Interviewer: Our starting design is a nanobody against a Methyloversatilis protein of the alkyl hydroperoxide reductase/thiol specific antioxidant/Mal allergen family.

Target: MFLLRSLFAALVLMSVPPTMADELRVQAPQALPAGSAAGLAPLLAPYAGKPLLINFWASWCEPCREEIPALAALHARGIRVLTVAVADREADAQRFLGGAGPGLPLAHDRDQKLSRALGVTLLPYSLVLDARHRVVARVEGAQDWTDASVIATLNRLMQ

Nanobody: QVQLVETGGGSVQAGDSLTLSCAASERTESLPLIGWYRQVPGKEREPVAALGISTDSINYADSVEGRFTISRDNAKNTMYLRMSSLKPEDTAVYYCAAWGRVSPSASRLYWGQGTQVTVSS

Predicted starting complex, target first:
Amino acid sequence: MFLLRSLFAALVLMSVPPTMADELRVQAPQALPAGSAAGLAPLLAPYAGKPLLINFWASWCEPCREEIPALAALHARGIRVLTVAVADREADAQRFLGGAGPGLPLAHDRDQKLSRALGVTLLPYSLVLDARHRVVARVEGAQDWTDASVIATLNRLMQ
Amino acid sequence: QVQLVETGGGSVQAGDSLTLSCAASERTESLPLIGWYRQVPGKEREPVAALGISTDSINYADSVEGRFTISRDNAKNTMYLRMSSLKPEDTAVYYCAAWGRVSPSASRLYWGQGTQVTVSS
């Protein structure tokens, strides 16, 4: 008798899914904001014509640090990953990434000009770019990059 | 929700000192990164100083290093920016900011309302 009312109350309290920060949100291709072009152009130049996952993180950001090993594993398997350290000391970012994410490319957005131009106000944050460097997916918050359905979606979007 | 309120702005002469305060609505030792930014009219907001909790490190913009000091008083949930040897180029609206954890999987950036600092030559 009381079990049904407890389940109903629990379901109402759980109506706001915590997974909003974890979801890989696929979208129609959208050009990067014009205001981001100056900061992104040097970072994207090595990847001309190639799809790219961009991950915004910081060494002081615990959920960011926790996902770095899985991003390194994706990169080692041939999924192009670029990491961008936001509001972080370059030495601190380099030191953490060298230990937990060997082989991951690292760029620095020390003054947050790039992250602000992209509307990044939450870390970690990821953008998936197609071969024309249009945004085709995003993640707000940490993602399980080892999840098979996530990997399948990345492979489909980043052909 | 993290709320941040700056005080201590004003008009001073070049060479003077000024201390800004930022009161936080949450415990400052719970905020992984706190800091100060400034904005000159017509320019983008730029970082001035940052203080990390998890890295136990302090970072200053090159233009203020040696002249400005960021600190915190955890008992008062307040951070400070002590500015010395002020120059006319330091004239700006100063904002305190904090990255605060909003869930196990994310941190979010919060801003204060800003306080004006004007340095006359």

How does it sit?

Designer: Numbering sequentially along each chain, the binder's CDR3 loop forms backbone hydrogen bonds with target Thr121, Leu123 and Ala142. Binder Pro32, Leu33 and Trp99 gather around target Trp60, while framework Tyr37 hydrogen-bonds to target Gln112. All structures and binding outcomes here are computed, not measured.

Interviewer: What does Pro32→Ser do in CDR1?

Designer: It is predicted to bind better and becomes the parent, the design that edits build on. Serine keeps proline's contact with target Trp60, and binder Arg101 now packs against target Glu62. A less constrained loop may explain the gain.

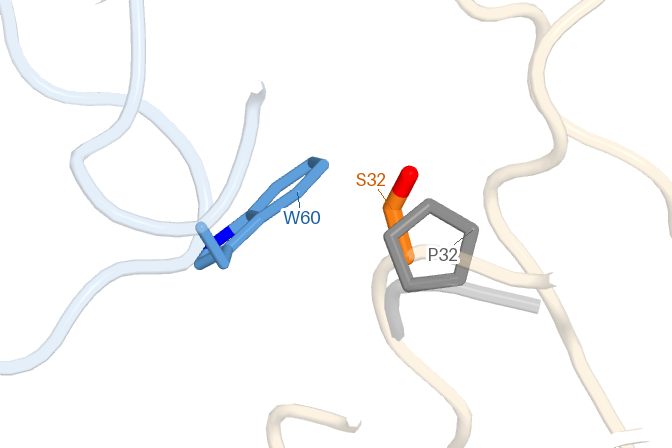
Pro32→Ser beside target Trp60, with the old side chain gray, the new one orange and target residues blue. The close-ups each come from a single predicted structure, whose polar contacts are dashed; the discussion ignores those that don't recur across predictions.

Interviewer: And Ser105→Arg in CDR3?

Designer: That is expected to help, and it is kept. The backbone bond to target Ala142 stays, and the long, positive side chain reaches target Glu23. That salt bridge plausibly contributes in this variant.

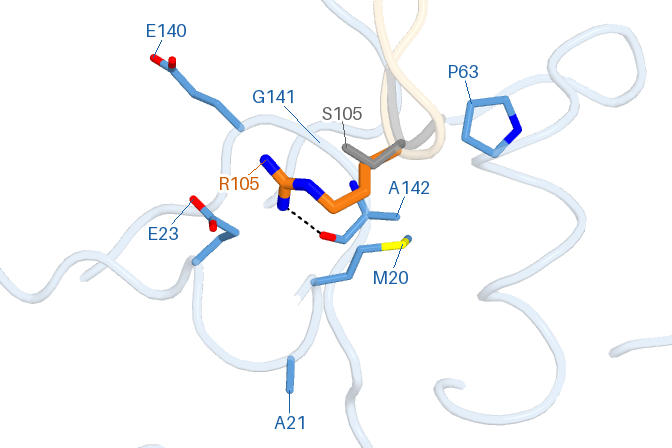
Ser105→Arg with target Glu23 and Ala142.

Interviewer: What about Leu33→Tyr?

Designer: Predicted binding is far worse. Tyrosine still meets target Trp60, but the pose shifts, separating binder Ser32 from that residue and binder Tyr37 from target Gln112. The ring probably fits less well than leucine's branched chain.

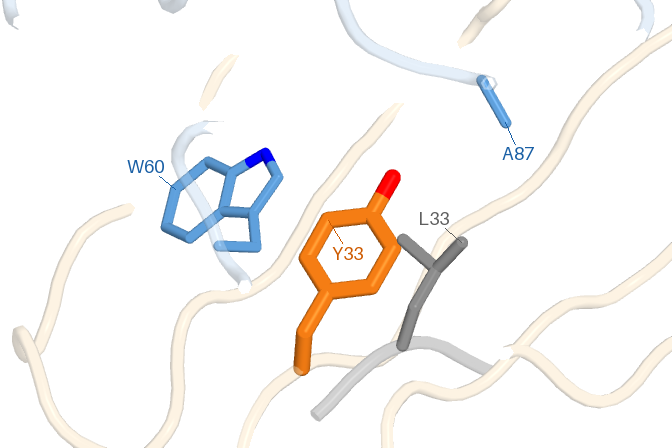
Leu33→Tyr with target Trp60 and Ala87.

Interviewer: Ser32→Thr/Ser107→Asn/Leu109→Glu?

Designer: Together they are expected to hurt badly. Glu109 gains a salt bridge to target Arg116 and a hydrogen bond to target Gln112. However, the binder moves, its Thr32 only grazes target Trp60, and its Arg45 loses a backbone bond to Arg116. New polar contacts need not improve an interface.

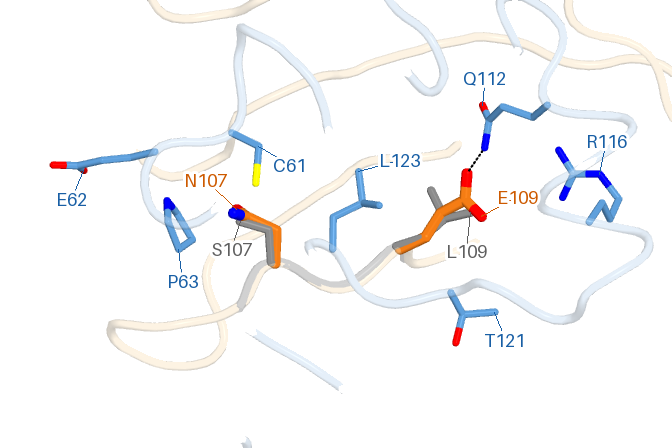
Ser107→Asn/Leu109→Glu with target Gln112, Arg116, Thr121 and Leu123.

Interviewer: How does Leu33→Ser/Thr55→Asn/Arg105→Lys fare?

Designer: It is predicted to bind far worse. Ser33 hydrogen-bonds to the backbone of target Trp60, Asn55 makes no lasting contact, and Lys105 pairs with target Asp22 instead of Glu23. Again the pose shifts and binder Tyr37 loses target Gln112, though no single edit can be blamed.

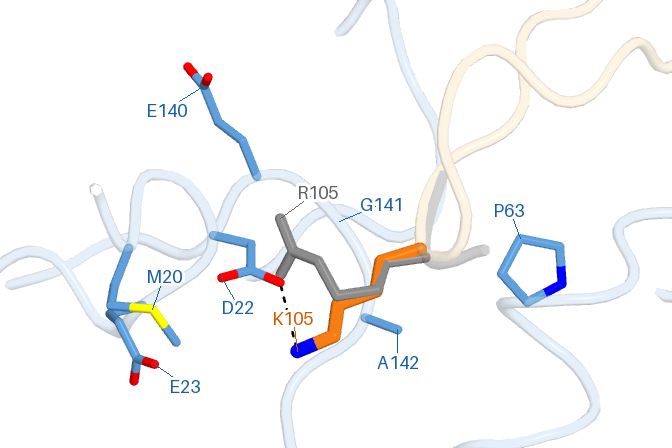
Arg105→Lys with target Asp22, Glu23 and Ala142.

Interviewer: And Trp99→Ser in CDR3?

Designer: It is expected to hurt. Tryptophan spans target Trp60, Thr121, Leu122 and Leu123, whereas serine reaches only Trp60, and the binder shifts. This largely nonpolar patch seems to need a broad side chain.

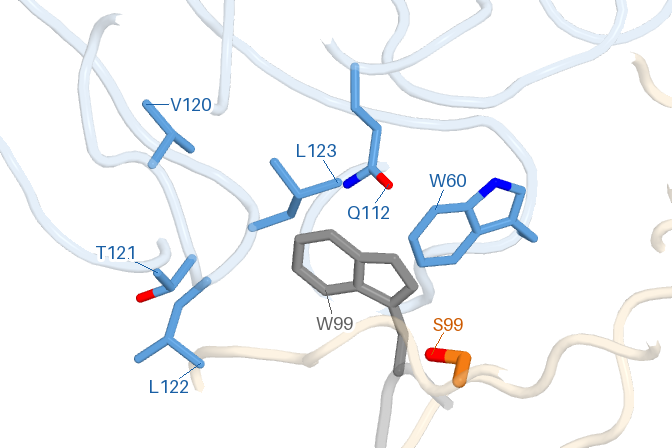
Trp99→Ser with target Trp60, Thr121, Leu122 and Leu123.

Interviewer: Pro104→Lys?

Designer: Predicted binding hardly changes, so the parent stays. Either residue merely brushes target Pro63 and Glu66, and lysine forms no salt bridge.

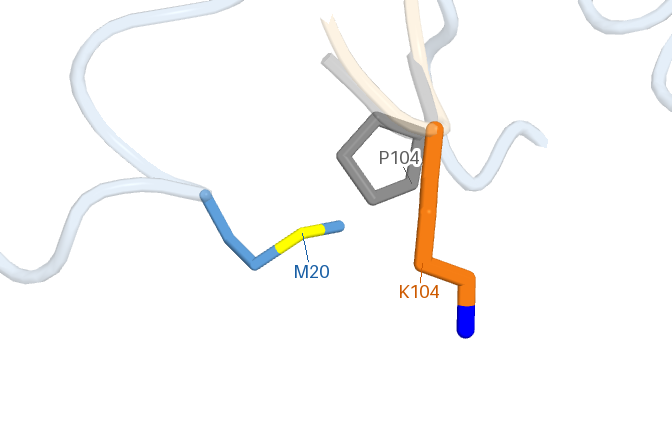
Pro104→Lys with target Met20.

Interviewer: What about Ser54→Gln in CDR2?

Designer: It is expected to make little difference and is not kept. Serine's faint contact with target Trp60 and Arg65 disappears, so there is apparently little to lose.

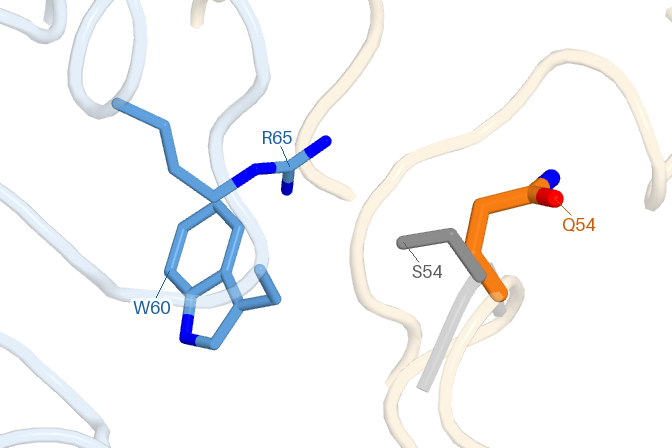
Ser54→Gln with target Trp60 and Arg65.

Interviewer: And Ser107→Val in CDR3?

Designer: This variant is predicted to bind better and becomes the parent. Valine retains the backbone bond to target Leu123 and adds packing against target Cys61, Pro63 and Leu123. Its compact, branched hydrocarbon likely suits those nonpolar neighbors better than serine's hydroxyl.

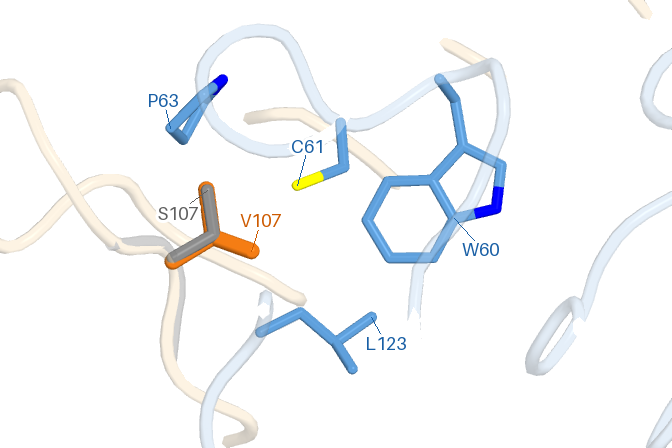
Ser107→Val with target Cys61, Pro63 and Leu123.

Interviewer: Ile34→Val in CDR1?

Designer: The prediction is about level, and isoleucine stays. Neither residue steadily touches the target, so trimming a carbon presumably matters little.

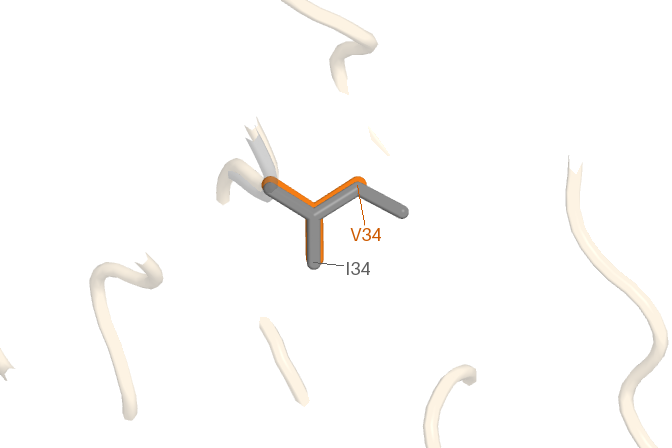
Ile34→Val, with no target residue near enough to draw.

Interviewer: What happens with the reversal, Arg105→Ser?

Designer: Binding is predicted to stay about the same, and the parent keeps arginine. Both residues hold target Ala142 through the backbone. In this parent, arginine rests against target Met20 and has no Glu23 salt bridge, which may be why its earlier advantage fades.

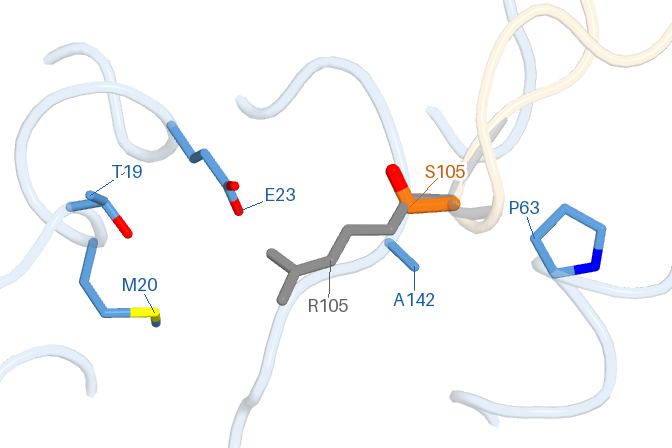
Arg105→Ser with target Met20, Glu23 and Ala142.

Interviewer: Trp99→Phe/Arg105→Gly/Val107→Leu?

Designer: That combination is expected to hurt greatly. Phe99 keeps target Trp60 but loses Thr121, Leu122 and Leu123. Gly105 and Leu107 retain their backbone bonds, yet the former loses its packing and the latter no longer packs against target Leu123. Thinner nonpolar coverage is a likely cause, though the edits' shares are unknown.

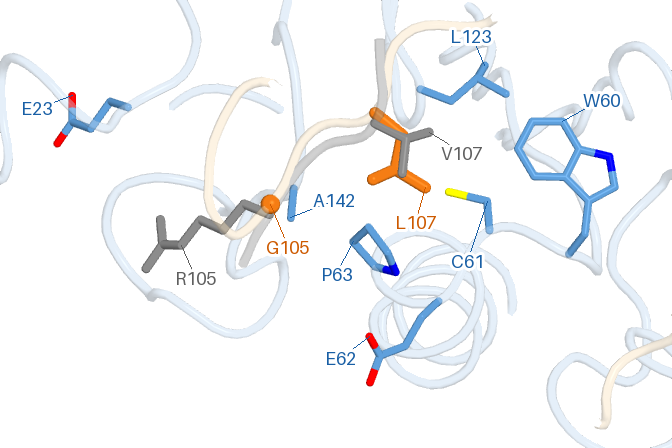
Arg105→Gly/Val107→Leu with target Cys61, Pro63, Leu123 and Ala142.

Interviewer: How about Leu33→Asp/Ala106→Ser/Arg108→Ser?

Designer: It is predicted to bind much worse. Asp33 still touches target Trp60, Ser106 still touches target Leu122, and Ser108 gains a hydrogen bond to the backbone of target Thr121. But binder Leu109 loses its backbone bond to Thr121, as does binder Arg45 to target Arg116. Placing polar groups against nonpolar side chains may also be costly.

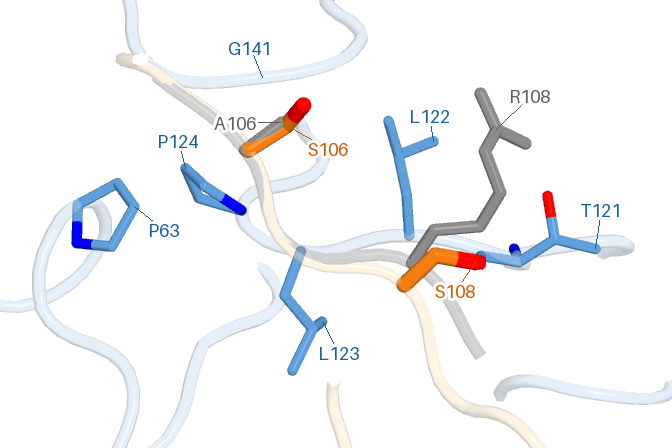
Ala106→Ser/Arg108→Ser with target Thr121 and Leu122.

Interviewer: Asn59→Arg/Arg105→Lys/Arg108→Ala?

Designer: Expected binding is far worse. In CDR2, position 59 trades its hydrogen bond with target Arg110 for one to the backbone of target Ala87. Lys105 keeps target Ala142, and Ala108 remains peripheral. Binder Tyr37 loses packing with target Gln112, and binder Ser57 its bond to target Asp92. The bulkier Arg59 may be responsible, but this variant doesn't isolate it.

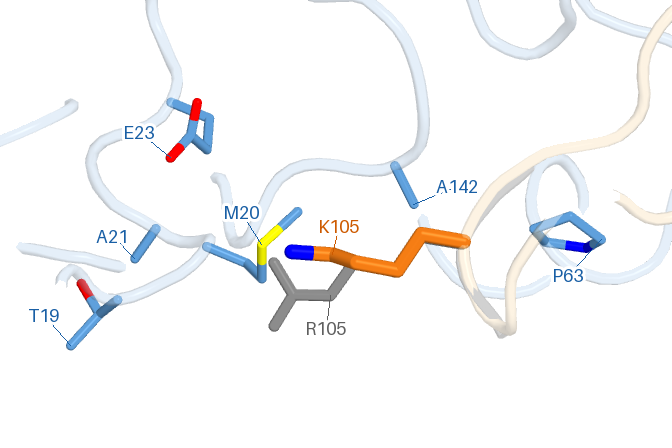
Arg105→Lys with target Met20 and Ala142.

Interviewer: And Arg108→Glu alone?

Designer: It is predicted to be roughly neutral and is not carried forward. Both side chains only skim target Thr121 and Leu122, which probably explains why reversing the charge is tolerated.

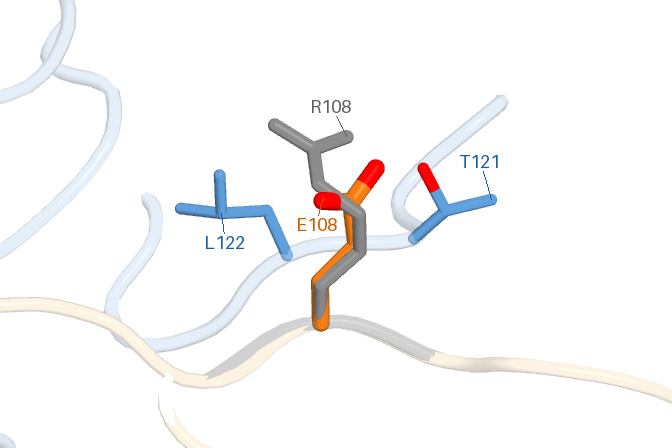
Arg108→Glu with target Thr121 and Leu122.

Interviewer: Ser57→Gly in CDR2?

Designer: No real change in binding is expected, so serine stays. The hydrogen bond to target Asp92 goes, while binder Thr55 settles against target Trp60, perhaps compensating.

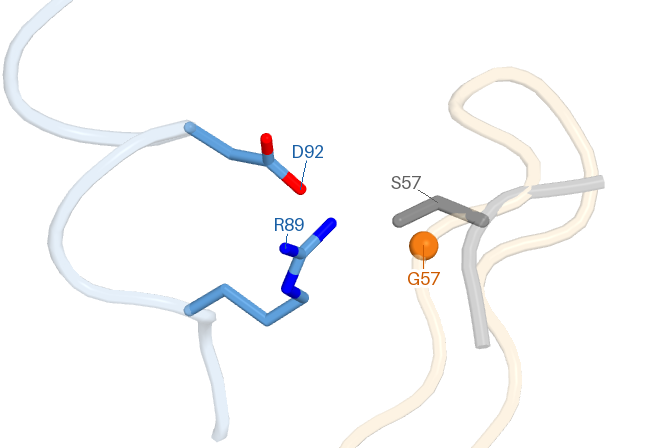
Ser57→Gly with target Arg89 and Asp92.

Interviewer: What about Gly52→Val/Asp56→Gly/Gly100→Ala?

Designer: These are expected to help, and all are kept. Val52 in CDR2 packs against target Trp60, where glycine has no steady contact. Positions 56 and 100 stay off the target, and binder Ser57 loses its bond to target Asp92. The new packing could explain the gain, but so could changes in loop shape.

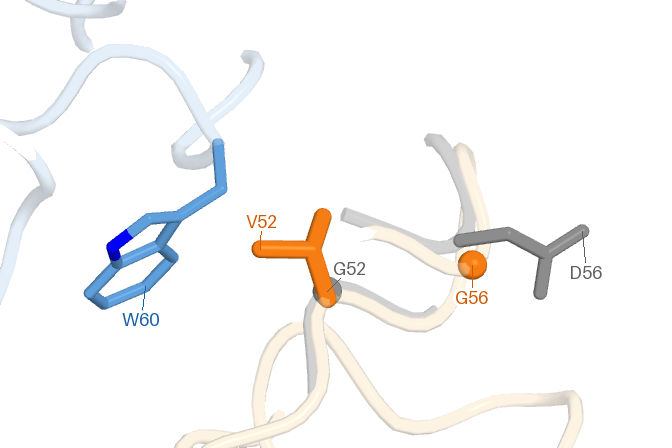
Gly52→Val/Asp56→Gly with target Trp60.

Interviewer: And Arg105→Lys alone?

Designer: It is predicted to bind about as well as the parent, which stands. Lysine gives up contact with target Ala21 and an extra hydrogen bond to target Ala142, but preserves the backbone pairing and packing with Ala142, which seem sufficient.

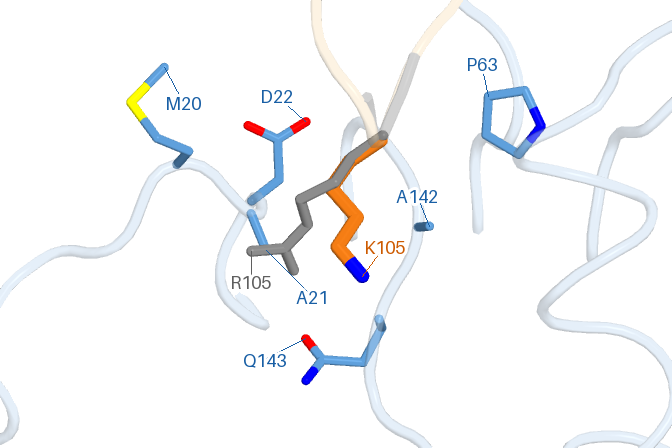
Arg105→Lys with target Ala21 and Ala142.

Interviewer: Which design comes out best overall?

Designer: The one carrying Pro32→Ser/Gly52→Val/Asp56→Gly/Gly100→Ala/Ser105→Arg/Ser107→Val. It is predicted to bind far better than the start, with a confidently modelled interface.

Its sequence: QVQLVETGGGSVQAGDSLTLSCAASERTESLSLIGWYRQVPGKEREPVAALVISTGSINYADSVEGRFTISRDNAKNTMYLRMSSLKPEDTAVYYCAAWARVSPRAVRLYWGQGTQVTVSS

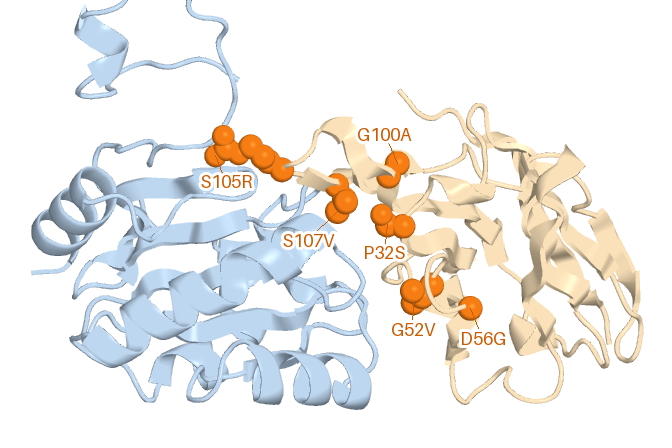
The final complex, with the target pale blue, the binder pale orange and side chains that differ from the start as orange spheres.

Interviewer: So what does this target want from a binder?

Designer: The predictions favor well-fitted nonpolar side chains: tryptophan at binder position 99 to span target Trp60 and Thr121 through Leu123, leucine at 33 against Trp60, and valine at 107 against target Cys61, Pro63 and Leu123. Beside Trp60 they also favor serine at 32 and possibly valine at 52, whose evidence comes only from a combined variant.

They favor keeping the CDR3 backbone bonds from positions 105, 107 and 109, along with binder Tyr37 against target Gln112. Arginine at 105 helps in one setting, but serine or lysine does about as well in others. Binder positions 34, 54, 57, 104 and 108 tolerate the single edits tried.

The predictions argue against shrinking binder Trp99 or putting tyrosine at 33. Less certainly, because those edits come in groups, they also disfavor polar residues at 33, 106 or 109, side chains larger than valine at 107, and arginine at 59.